The target is a SnoaL-like domain-containing protein from Microbacteriaceae: MIDIESWIAGYEKAWATDDAADVAALFTEDAEYFTAPHRDAITPRDAIVEWWLAEEEPADPTFAWGLVALTEETAVVEARTVYPGDRTYLTLWVIRFAPDGRARSFTEWFMEEPAESVS

The starting antibody Fv, with heavy (HC) and light (LC) chains each numbered sequentially: VH: QVQLVQSGAEVKKPGSSVKVSCKASGYIKGYLILSWVRQAPGQGLEYLGIIDTLFDYTNYNEKFKGRVTITADKSTSTAYMELSSLRSEDTAVYYCARALIDRYGGRYSIAVWGQGTMVTVSS VL: DVVMTQSPLSLPVTLGQPASISCRSSQSNPYYNPNSYLYWFQQRPGQSPRRLIYKGSKLDSGVPDRFSGSGSGTDFTLKISRVEAEDVGVYYCMQNLQTPPTFGQGTKLEIK

Here is the predicted structure of the unmutated complex.
């Protein structure tokens, strides 16, 4: 049974620590990470870790999430990430799990909140 | 922490080429995301281009397109910048620098810099 | 290309006094916070550049809090609240709103 709360807590920990081992703990060795559904996957896990650590890391993102759907092997999560003074992203994560609870596949469907709607 | 160590100073004649290396540590399995910037003596900073081996991407400042080539060898965690048809105005310190990726926007910034490589072009 | 224009180009300052360096971009993007694409670097004499400020106002690791960045529209400012001897060097702004990234001409900070 997927423990989505534990996996997301691990994601948030990896995000806060920016530690290669914390990032690696989230994914299977052969995992595929899609930063958008139409982009090529970042794969395997070592490439995901490198990409994660190469990301520009604003000082104070806020993150909120909610579970949309859960099966035995798939979780769908909606999320909101705010980079203060920068941008807000609304995302839908589709996460497919291996039996050991690590993600085999992670896909972000993201939309940037329009500046006109925020003004 | 990413650390960048560049090859040593070079003296070249006009019309020749130079190839500067940049060895990176702190990258996993040699995946490299590096920009190149130069600085003529007493002058400002000028962007040359970028290599991103994670996405198999290179891009060059149009000013240098046709003369600059940026490559990488993942097995040695080393990037190379080659500048051809050298002129005296190419005399500069050449820097490699770690590029950081915007999560969603596909833009690259510049963060950690190598020590620089002086290239002198004189007859 | 986006042109970044710094002023002043030379900035003599008395130790302990504030300093202010301006940077102006030739373009902006109304759909994005312009600070998101503005960076500041310091180059001490004989050294490689060092990033001070990223995304307009955020201090890089190990940068003293006497440095601050601000800006809006096309106008950006780097401030040093109390100049110290180790602040001598050349300061550059950079934009990555459009490819290629471009730098200002540099501002040489000197102690009077």
């Amino acid at each position: 049974m997927i423990d989505i709360e534990s996996w997301i807590a691990g994601y948030e920990k990896a995000w806060a620590t920016d530690d290669a081992a914390d990032v690696a703990a989230l994914f299977t060795e052969d995992a595929e990470y899609f930063t958008a559904p139409h982009r090529d996957a970042i794969t395997p896990r070592d490439a995901i870790v490198e990409w994660w650590l190469a990301e520009e890391e604003p000082a104070d993102p806020t993150f909120a999430w909610g579970l949309v759907a859960l099966t035995e092997e798939t979780a769908v999560v909606e999320a909101r990430t705010v980079y203060p003074g920068d941008r807000t992203y609304l995302t839908l994560w589709v996460i497919r799990f291996a039996p050991d609870g690590r993600a085999r596949s992670f896909t972000e469907w993201f939309m940037e909140e329009p500046a006109e709607s925020v003004s | 922490q990413v650390q960048l160590v560049q090859s040593g100073a070079e003296v070249k004649k006009p019309g020749s080429s130079v190839k500067v290396s940049c060895k990176a540590s702190g990258y996993i399995k040699g995946y490299l995301i590096l920009s190149w910037v130069r600085q003529a003596p007493g002058q400002g900073l000028e962007y040359l281009g970028i290599i991103d081996t994670l996405f198999d991407y290179t891009n060059y400042n149009e000013k240098f397109k046709g003369r600059v080539t940026i490559t990488a060898d993942k097995s040695t965690s080393t990037a190379y910048m080659e500048l051809s048809s050298l002129r005296s105005e190419d005399t500069a310190v050449y820097y490699c620098a770690r590029a950081l990726i915007d999560r969603y926007g596909g833009r690259y910034s510049i963060a950690v810099w190598g020590q620089g490589t002086m290239v002198t072009v004189s007859s | 290309d986006v042109v970044m224009t710094q002023s002043p180009l030379s900035l003599p300052v008395t130790l302990g006094q504030p300093a202010s360096i301006s940077c102006r971009s030739s373009q902006s993007n109304p759909y994005y916070n312009p600070n998101s694409y503005l960076y500041w670097f310091q180059q001490r004499p004989g050294q490689s550049p060092r990033r001070l400020i990223y995304k307009g106002s955020k201090l890089d690791s190990g940068v003293p809090d006497r440095f601050s960045g601000s800006g809006s529209g096309t106008d950006f400012t780097l401030k040093i609240s109390r100049v110290e001897a180790e602040d001598v060097g050349v300061y550059y702004c950079m934009q990555n709103l459009q490819t290629p990234p471009t730098f200002g001409q540099g501002t040489k900070l000197e102690i009077k």

All structures and outcomes here come from computation, not experiment.

## Step 1: HC Lys29 and LC Tyr32

Is a variant with serine in place of HC Lys29 and arginine in place of LC Tyr32 predicted to bind worse than the starting design?

No, better. In CDR-H1, serine trades lysine's salt bridge with target Asp46 for hydrogen bonding to target Glu50. In CDR-L1, arginine keeps tyrosine's contact with target Arg87 and adds a salt bridge to target Glu112. Either mutation could be responsible, and both enter the parent sequence, the best design so far.

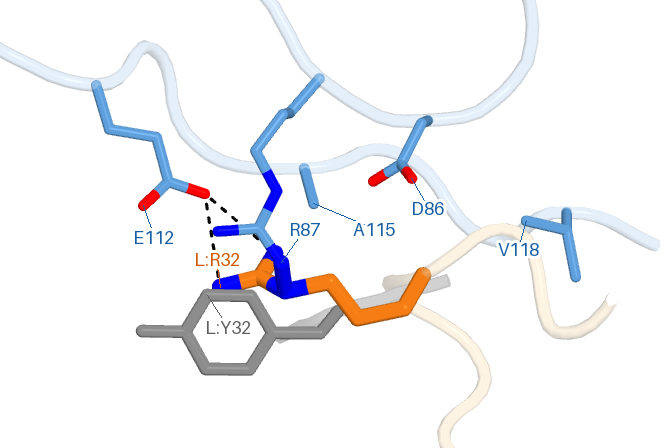
Arginine (orange) in place of LC Tyr32 (gray), with target residues including Arg87 and Glu112 (blue). In every panel, a dashed line is a polar contact in that particular model; only those that persist from model to model count as bonds in the text.

## Step 2: HC Tyr27 and LC Asn33

In the model, do arginine in place of HC Tyr27 and tyrosine in place of LC Asn33 tighten or loosen the complex?

They loosen the modelled complex. HC Tyr27 rests against target Glu50, whereas arginine finds no lasting partner. LC Tyr33 extends asparagine's contact with target Asp86 to Gly85 and Arg87, but LC Lys55 now lies near that positively charged arginine. Lost packing or repulsion may outweigh the gain, and neither mutation is kept.

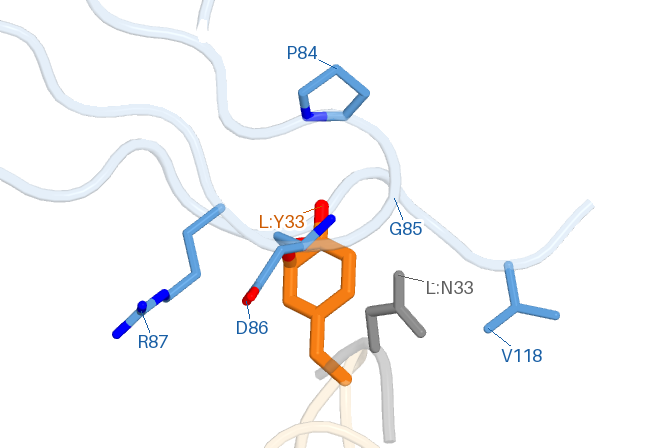
Tyrosine in place of LC Asn33, with target Gly85, Asp86 and Arg87.

## Step 3: HC Ser109

Could tyrosine in place of HC Ser109 weaken the interaction?

Yes, it is predicted to weaken it greatly. This CDR-H3 serine hydrogen-bonds to target Glu56, and a bulky ring may not fit there. The variant cannot be placed reliably on the target, so that explanation is tentative. Serine stays.

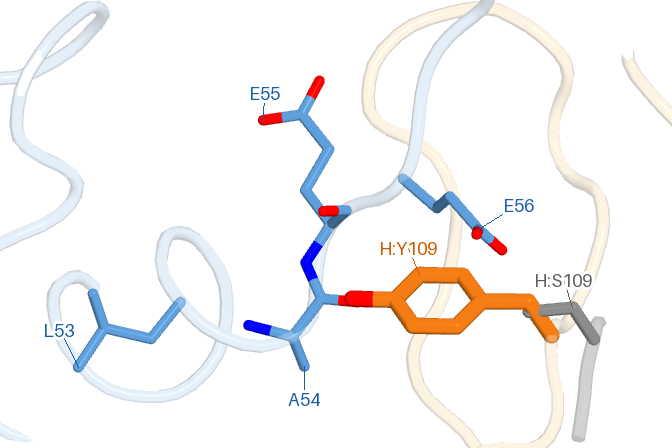
Tyrosine in place of HC Ser109, overlaid on the parent's pose, with target Leu53 through Glu56.

## Step 4: HC Gly105

Is threonine in place of HC Gly105 expected to improve binding, or is it a liability?

It greatly improves predicted binding and is kept. Neither residue contacts the target consistently, so direct contacts do not explain this. The pose shifts: HC Ile28 meets target Ala20 and Leu53, HC Leu54 meets target Ala47, and HC Tyr104 leaves target Glu108. Replacing flexible glycine may favor a different CDR-H3 shape.

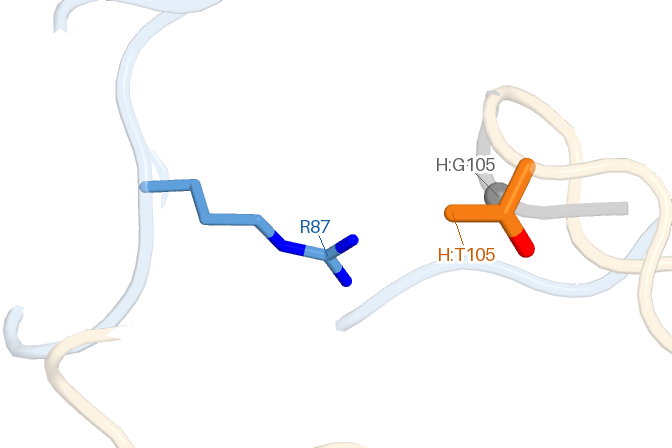
Threonine in place of HC Gly105, with target Arg87.

## Step 5: HC Thr105 and LC Pro30

What happens to predicted affinity with alanine in place of HC Thr105 and leucine in place of LC Pro30?

It falls sharply in the model. Alanine only grazes target Arg87 and Tyr89, and LC position 30 has no stable target contact either way. The pose moves again, undoing the packing that HC Ile28 and Leu54 just gained. Either mutation might alter loop shape, and both are dropped.

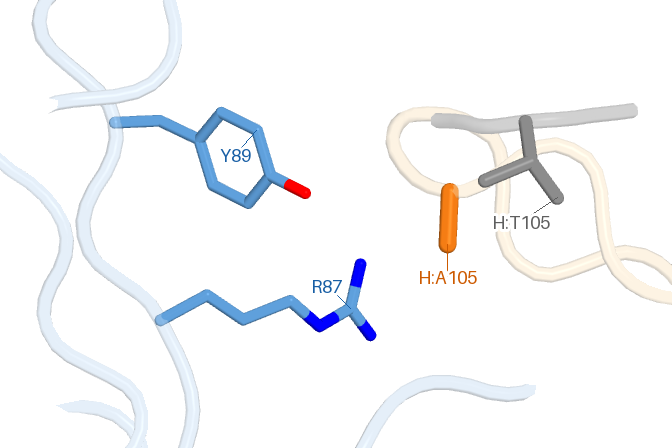
Alanine in place of HC Thr105, with target Arg87 and Tyr89.

## Step 6: LC Lys58

Is the variant with asparagine in place of LC Lys58 predicted to bind worse than the parent sequence?

No, better, and it is carried forward. This CDR-L2 lysine lies against target Ala59, while asparagine hydrogen-bonds to that residue's backbone and touches target Pro58. LC Tyr54 also gains a bond to the backbone of target Glu57, although LC Tyr39 loses its bond to target Glu56. A short amide seems well suited to this loop's backbone.

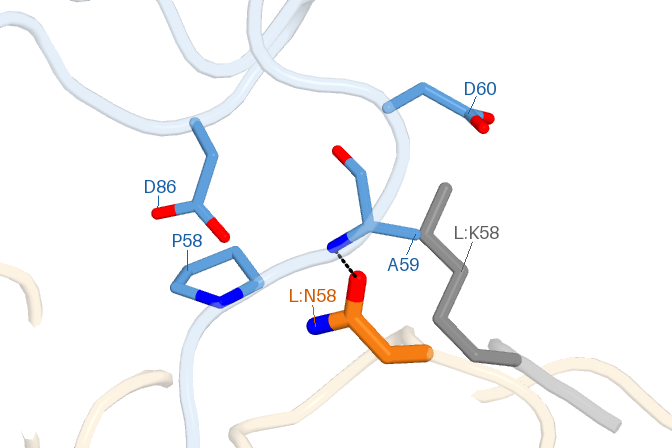
Asparagine in place of LC Lys58, with target Pro58 and Ala59.

## Step 7: HC Leu100 and HC Arg103

Do serine in place of HC Leu100 and lysine in place of HC Arg103 tighten or loosen the modelled complex?

They loosen it, so neither is kept. Serine gains a hydrogen bond to target Glu56 but loses leucine's contact with target Ala54. Arginine hydrogen-bonds to target Tyr11, lies against Trp15 and forms salt bridges with Glu55 and Glu108; lysine retains only packing with Glu55. Positive charge alone may not replace the broad guanidinium group, though the mutations' effects cannot be separated.

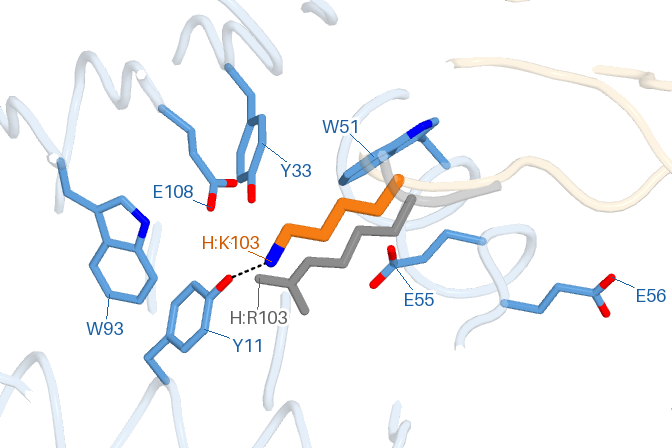
Lysine in place of HC Arg103, with target Tyr11, Glu55 and Glu108.

## Step 8: HC Tyr104 and LC Lys55

Could isoleucine in place of HC Tyr104 and leucine in place of LC Lys55 weaken the interaction?

Yes, they are expected to. Isoleucine still touches target Tyr89 but loses tyrosine's hydrogen bonds to target Arg39 and Tyr83 and its packing against Tyr83 and Phe110. Leucine gives up lysine's contact with target Glu56 and removes a positive charge beside an acidic loop. Either loss could matter, and the parent sequence stands.

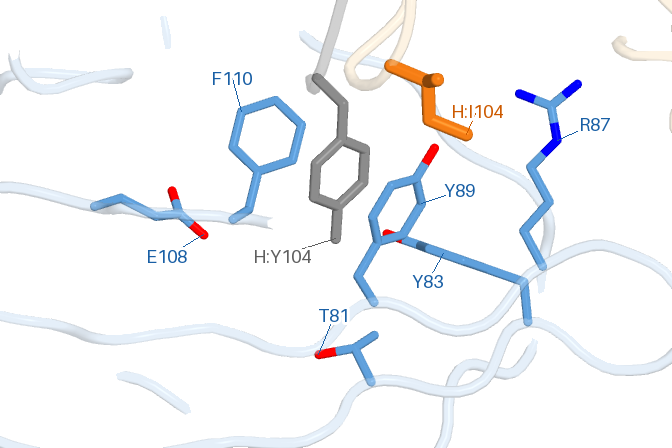
Isoleucine in place of HC Tyr104, with target Tyr83, Tyr89 and Phe110.

## Step 9: HC Ile101

Does leucine in place of HC Ile101 improve predicted binding, or is it a liability?

It is a large predicted liability and is dropped. Isoleucine's backbone pairs with those of target Ala54 and Glu56, leucine's only with Glu56. Nearby, HC Arg103 loses its backbone bond to target Glu56, and HC Tyr104 its bonds to target Arg39 and Tyr83. Isoleucine's branching next to the main chain may hold CDR-H3 in register.

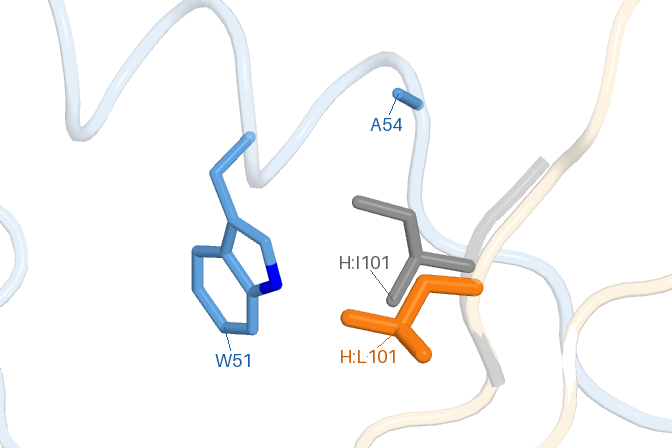
Leucine in place of HC Ile101, with target Trp51 and Ala54.

## Step 10: LC Tyr39

What happens to affinity with asparagine in place of LC Tyr39?

Predicted affinity holds about steady. By now the tyrosine only brushes target Glu56, so there is probably little to lose. Asparagine makes no lasting target contact, while LC Arg32 gains a hydrogen bond to the backbone of target Asp86. The parent sequence keeps tyrosine.

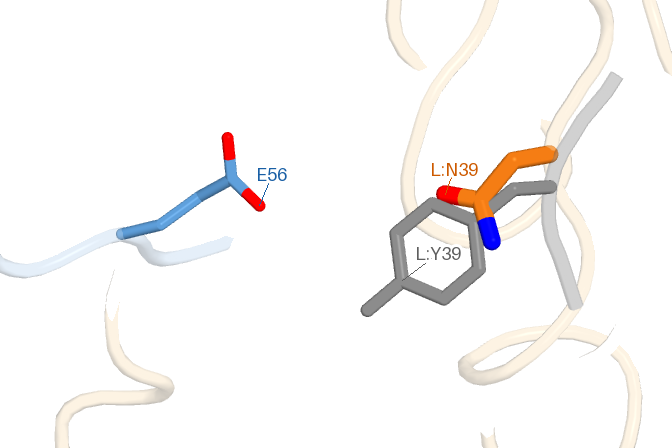
Asparagine in place of LC Tyr39, with target Glu56.

## Step 11: HC Thr105 and LC Ser36

Is a variant with glutamate in place of HC Thr105 and arginine in place of LC Ser36 predicted to bind worse than the parent sequence?

No, better, and both mutations are kept. Glutamate, like threonine, only skims target Arg39. Where serine scarcely reaches target Arg87, arginine lies against it and forms a salt bridge with target Glu112. That pairing may outweigh the repulsion between the arginines, but neither mutation is tested alone.

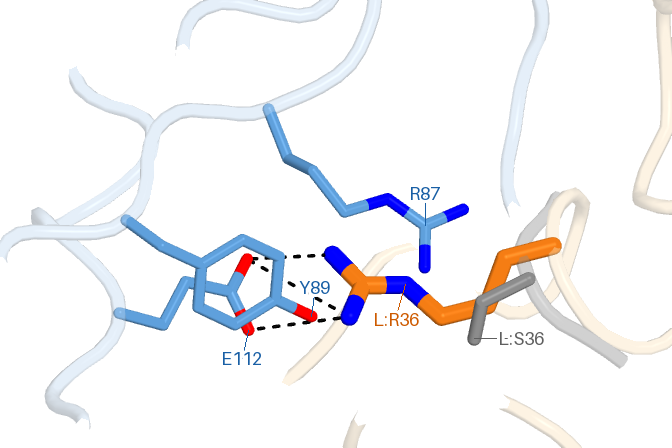
Arginine in place of LC Ser36, with target Arg87, Tyr89 and Glu112.

## Step 12: HC Leu54 and HC Tyr104

In the model, do tyrosine in place of HC Leu54 and valine in place of HC Tyr104 tighten or loosen the complex?

They loosen the modelled complex greatly, and both are dropped. In CDR-H2, tyrosine keeps leucine's contact with target Trp51 but exchanges Ala47 for Ile42. Valine still meets target Tyr89 and Phe110 but forfeits the bonds to Arg39 and Tyr83. The pose shifts, and HC Phe55 leaves target Trp51. Either change in size could be responsible.

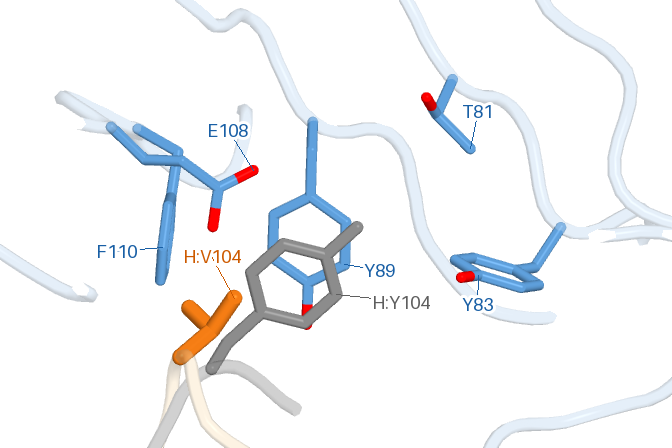
Valine in place of HC Tyr104, with target Tyr83, Tyr89 and Phe110.

## Step 13: HC Tyr104

Could leucine in place of HC Tyr104 weaken the interaction?

Yes, the predicted loss is large. Leucine touches target Tyr83 and Tyr89 but misses Phe110 and the hydrogen bonds to Arg39 and Tyr83. Its neighbor HC Arg103 also loses target Tyr11, Trp15 and the backbone bond to Glu56, suggesting that tyrosine helps position it. Tyrosine stays.

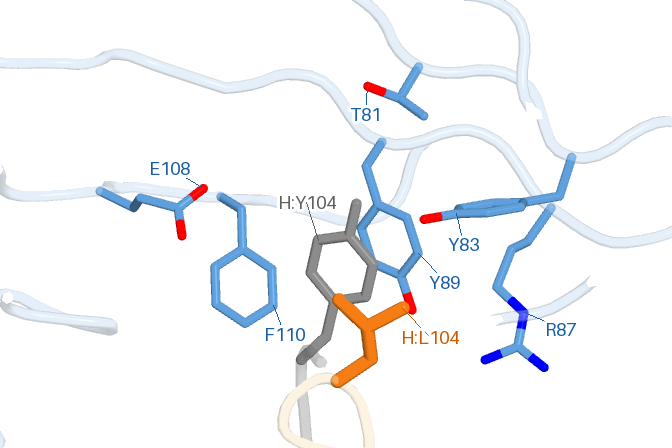
Leucine in place of HC Tyr104, with target Tyr83, Tyr89 and Phe110.

## Step 14: HC Tyr104

Does isoleucine in place of HC Tyr104, on its own, improve predicted binding, or is it a liability?

It is a large predicted liability and is not kept. Isoleucine reaches target Tyr89 and Phe110, yet the bonds to Arg39 and Tyr83 disappear, and HC Arg103 suffers the same losses as with leucine. Hydrophobic contact apparently cannot replace tyrosine's ring and hydroxyl.

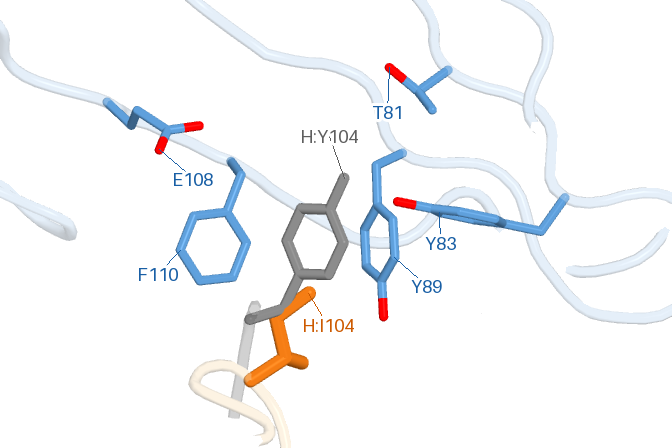
Isoleucine in place of HC Tyr104, with target Tyr83, Tyr89 and Phe110.

## The resulting design

The best design carries HC Ser29 and Glu105 with LC Arg32, Arg36 and Asn58, and is predicted to bind far better than the start: VH: QVQLVQSGAEVKKPGSSVKVSCKASGYISGYLILSWVRQAPGQGLEYLGIIDTLFDYTNYNEKFKGRVTITADKSTSTAYMELSSLRSEDTAVYYCARALIDRYEGRYSIAVWGQGTMVTVSS VL: DVVMTQSPLSLPVTLGQPASISCRSSQSNPYRNPNRYLYWFQQRPGQSPRRLIYKGSNLDSGVPDRFSGSGSGTDFTLKISRVEAEDVGVYYCMQNLQTPPTFGQGTKLEIK

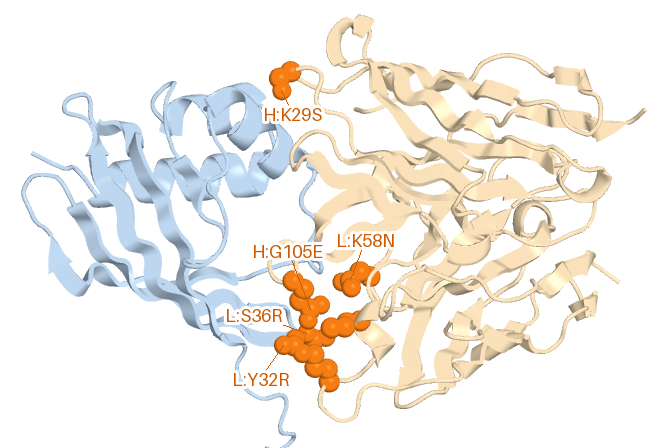
The final complex, with the target pale blue, the binder pale orange and side chains that differ from the start as orange spheres.

The predictions favor an interface centered on CDR-H3. HC Ile101 pairs with the target backbone at Ala54 and Glu56, HC Arg103 reaches target Tyr11, Trp15 and Glu55, and HC Tyr104 sits among target Tyr83, Tyr89 and Phe110. A small, polar HC Ser109 bonds to target Glu56. Alongside, HC Ser29, Tyr31, Leu54 and Phe55 supply hydrogen bonding and hydrophobic cover for the target helix around Glu50 and Trp51.

On the light chain, the favored designs place arginines at 32 and 36 near target Glu112, keep Arg51 and Lys55 by target Glu56, and offer a short amide at 58 to the backbone of target Ala59. HC position 105 seems to act indirectly: threonine far outranks glycine, while glutamate, like HC Ser29 and the new LC arginines, is supported only as part of a pair.

The predictions argue against aliphatic residues at HC 104, leucine at HC 101 and a bulky ring at HC 109. Less certainly, because those mutations come paired, they also discourage replacing HC Tyr27, Leu54, Leu100 or Arg103, or LC Pro30.